# Nanobody variants against Repetin

The target is Repetin, a protein from Actinomycetes, and the sequence used here may be a single domain of it.

Target sequence: MNALITLAATATLLTGISAVPGAAASPDAGGAKPTRSASVTGSAQIRYHPVPDDDIRFHFDVHAAPFTRPIPEAPSGLPTDARGTVRFSHVVEGTAYHAEAEVDCLLTGGPVATLTAIVTSTSHGHLPHGARLGFSVLDGNRDRMGFSWGLVDGRELRPCLAPAPFAETVRGDFTVRHVDVPLPD

Starting nanobody: EVQVVESGGGLVQPGGSLRLSCAASGFTTEVIDSIMGWYRQAPGNQHERVAIIYDTGIAGYPDSVKGRFTISRDNAKNTGYLQMNSLKSEDTAVYYCATYVASLYDPLQDYWGQGTQVTVSS

Co-folded model of the target and the binder:
Amino acid sequence: MNALITLAATATLLTGISAVPGAAASPDAGGAKPTRSASVTGSAQIRYHPVPDDDIRFHFDVHAAPFTRPIPEAPSGLPTDARGTVRFSHVVEGTAYHAEAEVDCLLTGGPVATLTAIVTSTSHGHLPHGARLGFSVLDGNRDRMGFSWGLVDGRELRPCLAPAPFAETVRGDFTVRHVDVPLPD
Amino acid sequence: EVQVVESGGGLVQPGGSLRLSCAASGFTTEVIDSIMGWYRQAPGNQHERVAIIYDTGIAGYPDSVKGRFTISRDNAKNTGYLQMNSLKSEDTAVYYCATYVASLYDPLQDYWGQGTQVTVSS
């Protein structure tokens, strides 16, 4: 991990702490006791082996939000429910292809996370609206991530299912904050 | 065992067309994401990528073939295609298909076919 990542992340966190006391971005902390939630945050450019010189970038702003996404099988939601966004881009022949997805699931374990997000917009119609994409992040000395850009073999990707973190970062940094999932009452 | 097999090569006149196919089979682990590339090698040269397609359908081409070659894929058949139009003698080479596959538990894997010869001559 280069010193810039440590200094930039520390300076950003320290600046945020010292300049705006106790305030993260305006998270929805209403209705619950103060908690530290699991998260994946940051931006990085990755090296993707099949196209190692392509400019491919990811931005995560992903936060655990346990028991906030009801489904018929779990009407109170799941401990892995999450909120936030994933934004990413890929430059192909001078054209930047952008996409944004809304997070629905986050699972963390130490420096590792898996998460899924639902496509909400694209710059070129290059991903289907409503498709679930899978992402993994390893927050280490050199960060890594894995990703899926679409449906494979026609199966819908289940929440929090993601490829292994196969790609190294070349610029930027990801931060994984692990917090144990709360026990039900 | 994973197999990648190219077909569709042959002898063609300058200005002619060929369509190459790349069939992938034998995957035993859950495949979550894949991309496909076409590469060529003439004697004495290094491999040159001539097309790549992502599972999103976005495709890329080097200037040497842009406008003449078109890559496509049929995910239901695990098959990709390279349509080559307006062929020139400079396109003579062995053409290789490569598939790059991400799976749930394995690092990104790459699989290459054996190659198919394309010869452009009068």

The site is mostly loops, with a few strand residues. It includes the target's Tyr48 to Val51, a patch around His90, Val92, Glu93 and Tyr97, and much of the stretch from Phe147 to Phe166. Numbering is sequential along each chain and follows no antibody scheme.

Structures and binding effects alike are computed rather than measured, and may be mistaken. Each design makes one mutation in the incumbent, the best binder so far, and is compared with it.

## CDR1, CDR2 and the target's loops

After Ile52Leu in CDR2, the binder is predicted to bind more loosely. Ile52 only grazes the target's Pro50 and Val51, and the leucine variant cannot be placed reliably on the target. The different branching may disturb CDR2, but such faint contacts do not explain the loss. Ile52 stays.

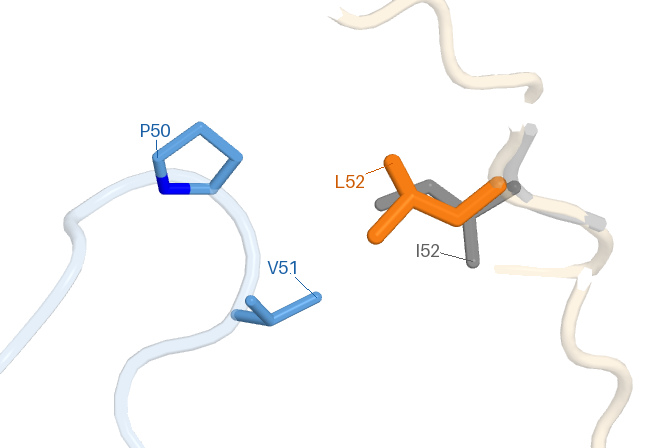
Ile52Leu beside target Pro50 and Val51, with the old side chain in gray, the new one in orange and target residues in blue. Here and below, any dashes link polar atoms that lie close in one sampled model; the discussion ignores those that don't recur across predictions.

The Asp33Tyr variant, in CDR1, is expected to bind less strongly. Asp33 rests against the target's Ser148, whereas the tyrosine variant yields no trustworthy model of the complex. A large ring may fit poorly where a short, polar side chain meets this loop. Asp33 is kept.

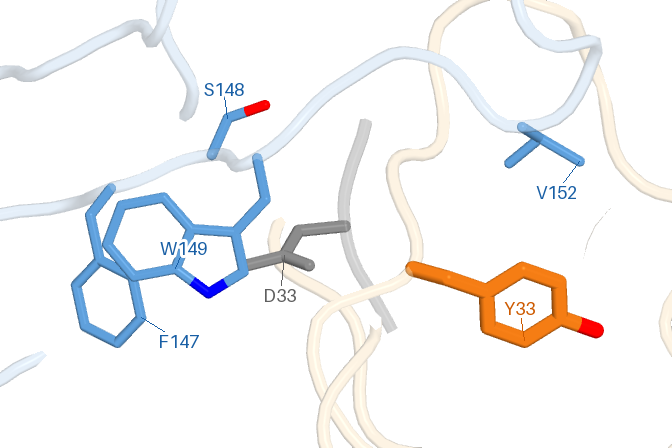
Asp33Tyr with target Phe147, Ser148, Trp149 and Val152.

With Glu30Lys, also in CDR1, the overall complex seems more loosely bound in the prediction. Glu30 forms a salt bridge with the target's Arg155, and lysine would plausibly turn that attraction into repulsion. The variant's placement is too uncertain to confirm this, and the starting design remains the incumbent.

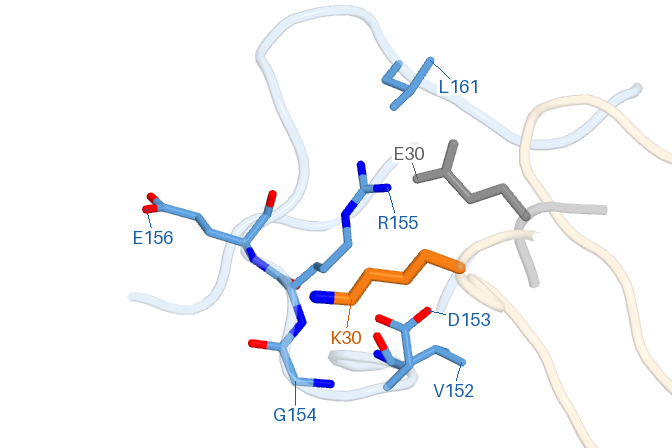
Glu30Lys, laid onto the earlier design's pose, near target Val152 to Glu156 and Leu161.

The Gly60Ser variant, in CDR2, is set against the incumbent, and its predicted binding is superior. Glycine lies lightly against the target's Val92 and Glu93, while serine makes a hydrogen bond to Glu93. A small hydroxyl suits an acidic neighbour, which may explain the gain. Elsewhere, binder Leu108 trades target Phe166 for His49, and binder Asp33 leaves target Ser148. Ser60 is carried forward.

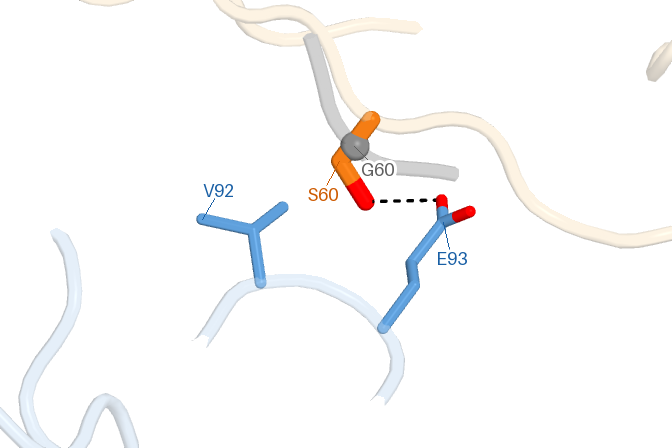
Gly60Ser beside target Val92 and Glu93.

## CDR3 and the surface around target Phe166

After Pro107Gly, the binder is predicted to bind far more tightly. Proline has no lasting contact with the target, and glycine only brushes its Ala164 and Phe166, but the whole binder shifts. Binder Val31 gains a backbone hydrogen bond to target Arg155, while binder Ile32 and Asp33 settle against target Ala162 and Ser148, respectively. Binder Glu30 loses its salt bridge, and the hydrogen bonds from Ile32 to target Ser148 and from Asp33 to target Tyr48 also go. Replacing a rigid proline probably lets CDR3 adopt a shape that seats the binder better. This design becomes the incumbent.

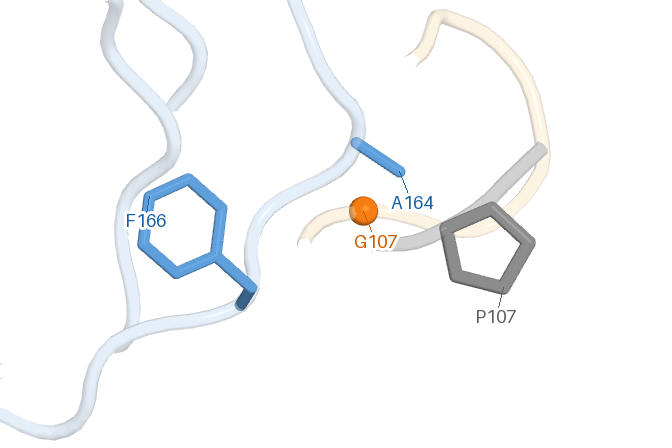
Pro107Gly near target Ala164 and Phe166, with the old binder laid onto the new pose.

The Gly107Ala variant is expected to bind much less strongly. Alanine loses glycine's light touch on target Ala164 and Phe166. Despite some gains elsewhere, binder Val31 loses its bond to target Arg155, and binder Asp110 no longer lies against target His49. If even a methyl group is costly, the loop may need a backbone shape or close approach that glycine best allows. Gly107 stays.

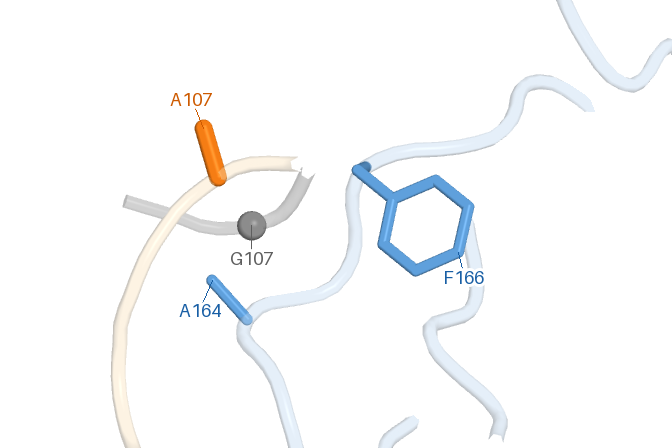
Gly107Ala near target Ala164 and Phe166.

With Leu108Trp, the modelled complex seems far more loosely bound. Leu108 nestles among the target's Tyr48, His49, Pro50 and Phe166. Tryptophan meets the same residues, but the binder moves and its CDR1 contacts rearrange: Glu30 regains its salt bridge, while Ile32 leaves target Ala162 and Asp33 loses its bond to the backbone of target Trp149. The larger ring appears to fit only by displacing the binder, and it is dropped.

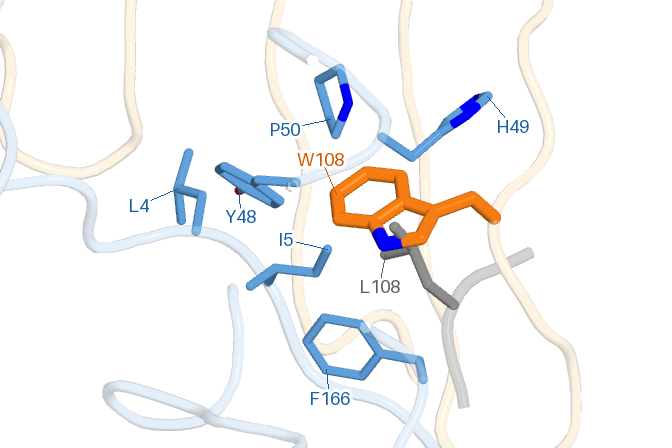
Leu108Trp among target Leu4, Ile5, Tyr48, His49, Pro50 and Phe166.

Set against the incumbent, the Leu108Asp variant has far inferior predicted binding. Aspartate forms a hydrogen bond to target His49 and still touches Phe166, but gives up Tyr48 and Pro50. The backbone bond between binder Ser103 and target Ala164 is also lost. A short, charged group is probably a poor substitute for a hydrocarbon among these rings, and Leu108 is retained.

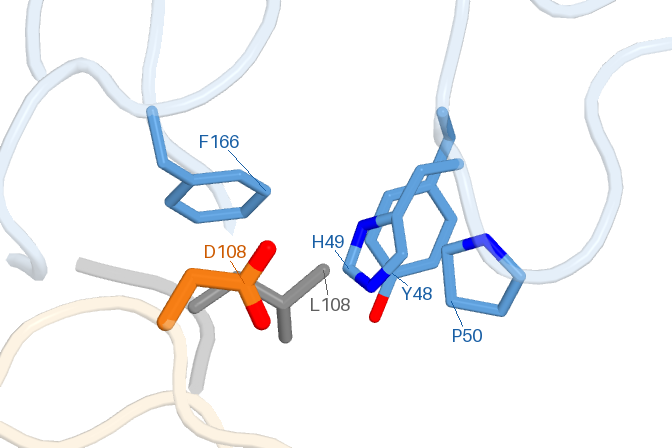
Leu108Asp among target Tyr48, His49, Pro50 and Phe166.

## CDR1 and CDR3 along the target's long loop

After Ile35Leu in CDR1, the binder is predicted to bind more loosely. Isoleucine contacts the target's Tyr48, Pro50 and Trp149, and leucine no longer reaches the tryptophan. The binder shifts, its Val31 and Asp33 lose hydrogen bonds to target Arg155 and Trp149, and its Tyr54 exchanges Trp149 for other partners. The two side chains are isomers, so shape is the likely cause. Ile35 stays.

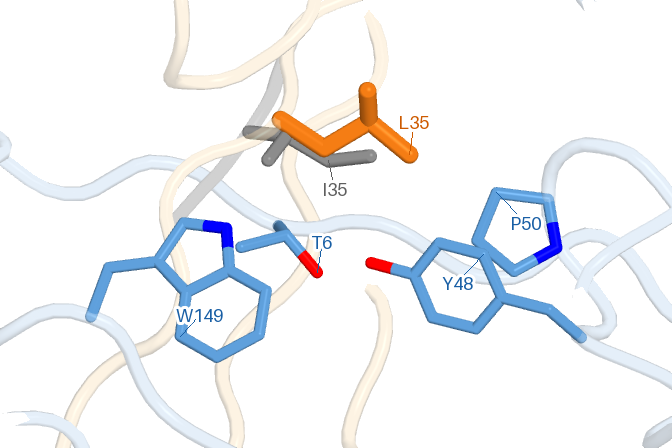
Ile35Leu with target Thr6, Tyr48, Pro50 and Trp149.

The Val31Phe variant, also in CDR1, is predicted to bind much less strongly. Valine bonds through its backbone to target Arg155, whereas phenylalanine merely skims target Gly150, Leu151 and Val152. Binder Ile32 comes away from target Ala162, and binder Ile35 and Tyr54 from Trp149. The bulky ring may keep CDR1 from lying close, and it is not kept.

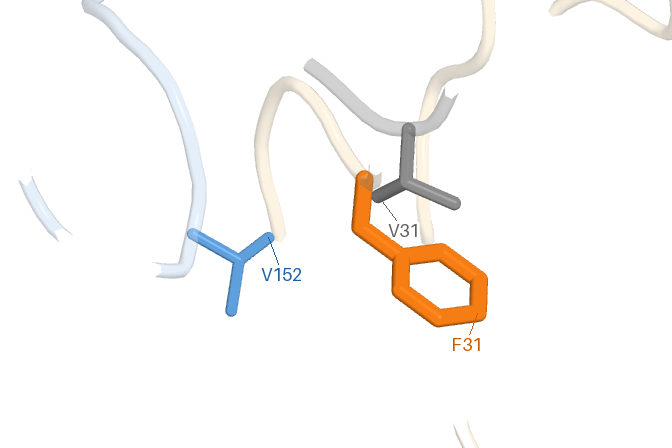
Val31Phe beside target Val152.

With Gly107Asp in CDR3, the computed complex seems more loosely bound. Aspartate replaces glycine's faint contacts with a salt bridge to target Arg144. The loss is smaller than with alanine, so the bridge may repay part of the cost of giving up glycine. The incumbent is unchanged.

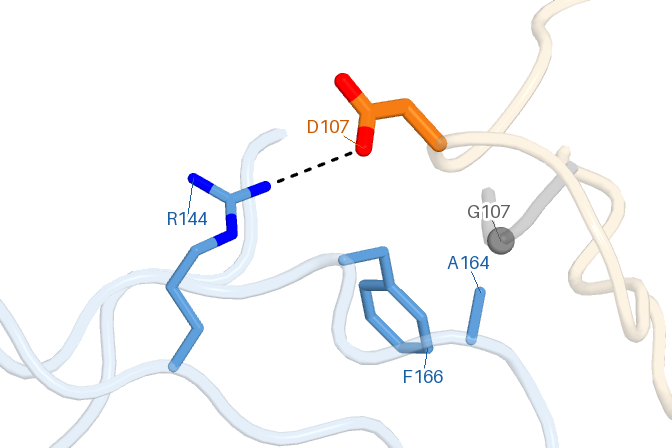
Gly107Asp with target Arg144, Ala164 and Phe166.

## CDR2 and CDR1 around target Trp149 and Val92

The Asp55Asn variant, in CDR2, is compared with the incumbent, and its predicted binding is about the same. Aspartate sits at the fringe of target Leu151 and Val152, while asparagine lies against Gly150 and bonds to the Leu151 backbone. The added contacts and the loss of charge bring no evident net benefit, so the mutation is not adopted.

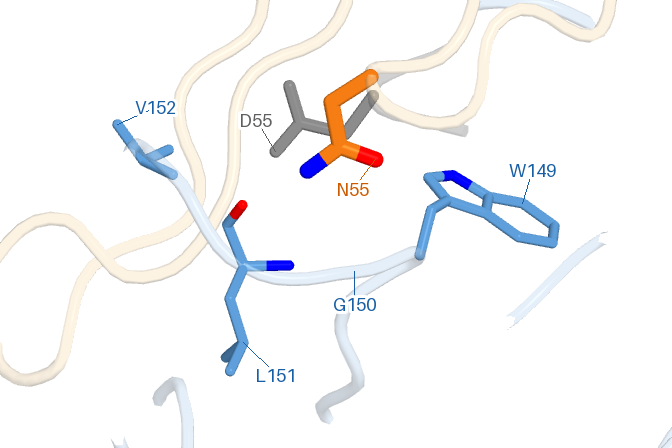
Asp55Asn beside target Trp149, Gly150, Leu151 and Val152.

After Ile58Tyr in CDR2, the binder is expected to bind far more loosely. Isoleucine fits against the target's Val92, Tyr97 and His126, and tyrosine loses the histidine. Binder Ile35 also leaves target Trp149, and binder Leu104 leaves Ala162. The patch seems to suit a compact aliphatic group better than a long, flat ring. Ile58 stays.

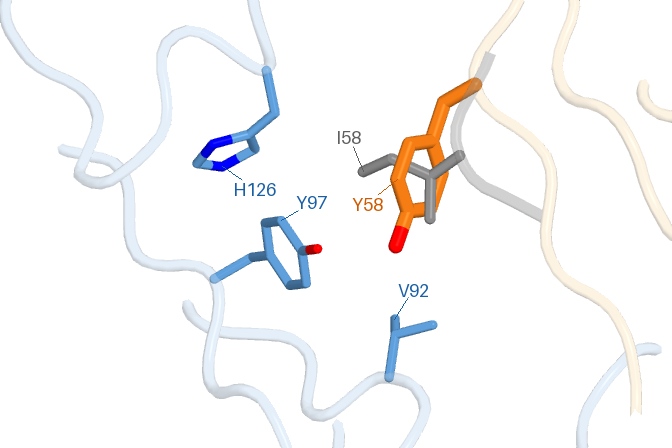
Ile58Tyr with target Val92, Tyr97 and His126.

The Tyr54Phe variant, in CDR2, is predicted to bind about as strongly as the incumbent. Both rings contact target His90 and Trp149, and phenylalanine adds Val51. This suggests that the ring does the work and the hydroxyl adds little in this pose. Without a clear gain, Tyr54 is kept.

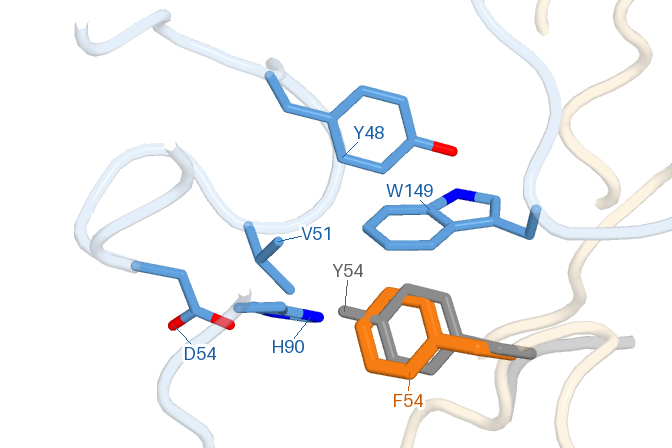
Tyr54Phe among target Tyr48, Val51, Asp54, His90 and Trp149.

With Asp55Thr, the modelled complex seems more tightly bound. Where aspartate only brushes target Leu151 and Val152, threonine sits against Trp149 and Gly150. Neutral asparagine made little difference, so the benefit probably comes from threonine's branched shape and methyl group beside the tryptophan more than from removing the charge. Thr55 is carried forward.

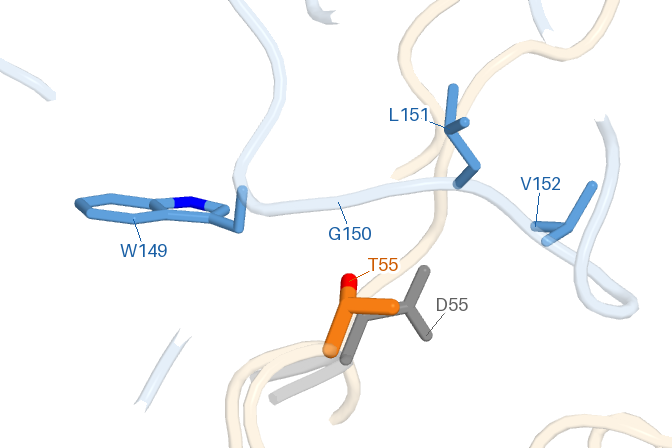
Asp55Thr beside target Trp149, Gly150, Leu151 and Val152.

The Asp33Ser variant, in CDR1, is set against this new incumbent, and its computed binding is far inferior. Asp33 lies against target Ser148 and Gly150 and forms hydrogen bonds to the backbone of Trp149 and Gly150. Serine keeps only the Ser148 contact, and binder Ile35 and Tyr54 lose their hold on Trp149. Together with the tyrosine result, this suggests that the carboxylate anchors CDR1 to the target's backbone. Asp33 stays.

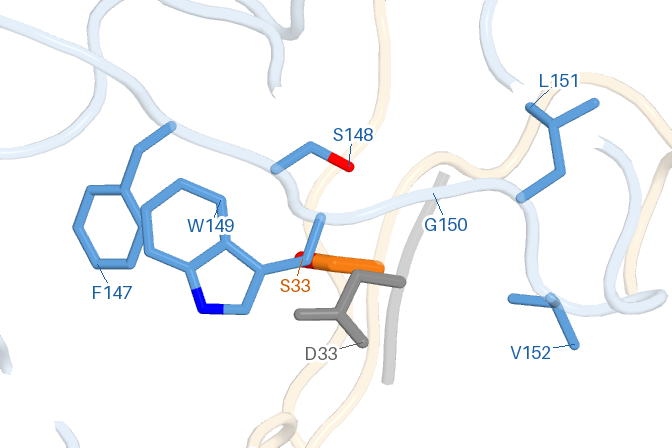
Asp33Ser along the target loop from Phe147 to Val152.

## The whole interface

The best design carries Asp55Thr, Gly60Ser and Pro107Gly. It is predicted to bind far better than the start, and its interface is modelled with confidence.

Final nanobody: EVQVVESGGGLVQPGGSLRLSCAASGFTTEVIDSIMGWYRQAPGNQHERVAIIYTTGIASYPDSVKGRFTISRDNAKNTGYLQMNSLKSEDTAVYYCATYVASLYDGLQDYWGQGTQVTVSS

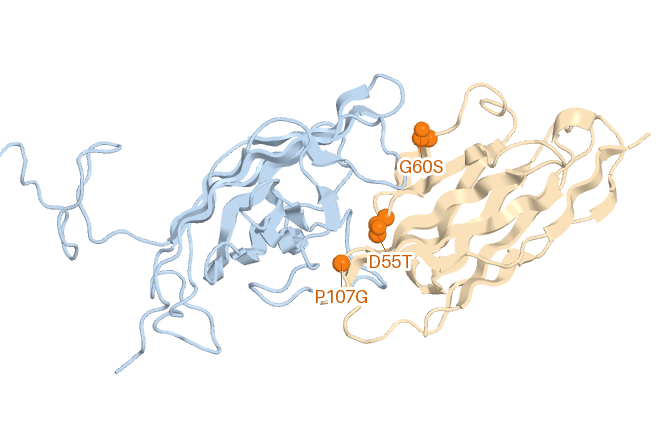
The final complex, with the target in pale blue, the binder in pale orange and the side chains that differ from the start as orange spheres.

The predictions favor a binder that lies closely along the target's Ser148 to Phe166 stretch. In CDR1, this means aspartate at 33 to bond with the target's backbone, a compact valine at 31, and isoleucine at 35 against target Tyr48 and Trp149. In CDR2, they favor isoleucine at 52 and 58, either tyrosine or phenylalanine at 54, and threonine at 55. Serine is preferred to glycine at 60, although its bond to target Glu93 is not a steady feature of the final model. In CDR3, they favor glycine at 107 and a medium-sized hydrophobic leucine at 108, with the backbone of binder Ser103 and Leu104 bonded to target Ala164.

They argue against large aromatic rings at binder positions 31, 33, 58 and 108, leucine in place of isoleucine at 35 or 52, serine at 33, lysine at 30 and aspartate at 108. An added hydrogen bond or salt bridge is not enough on its own, since predicted binding appears to depend more on side chains whose size and shape let all three CDRs sit against the target together.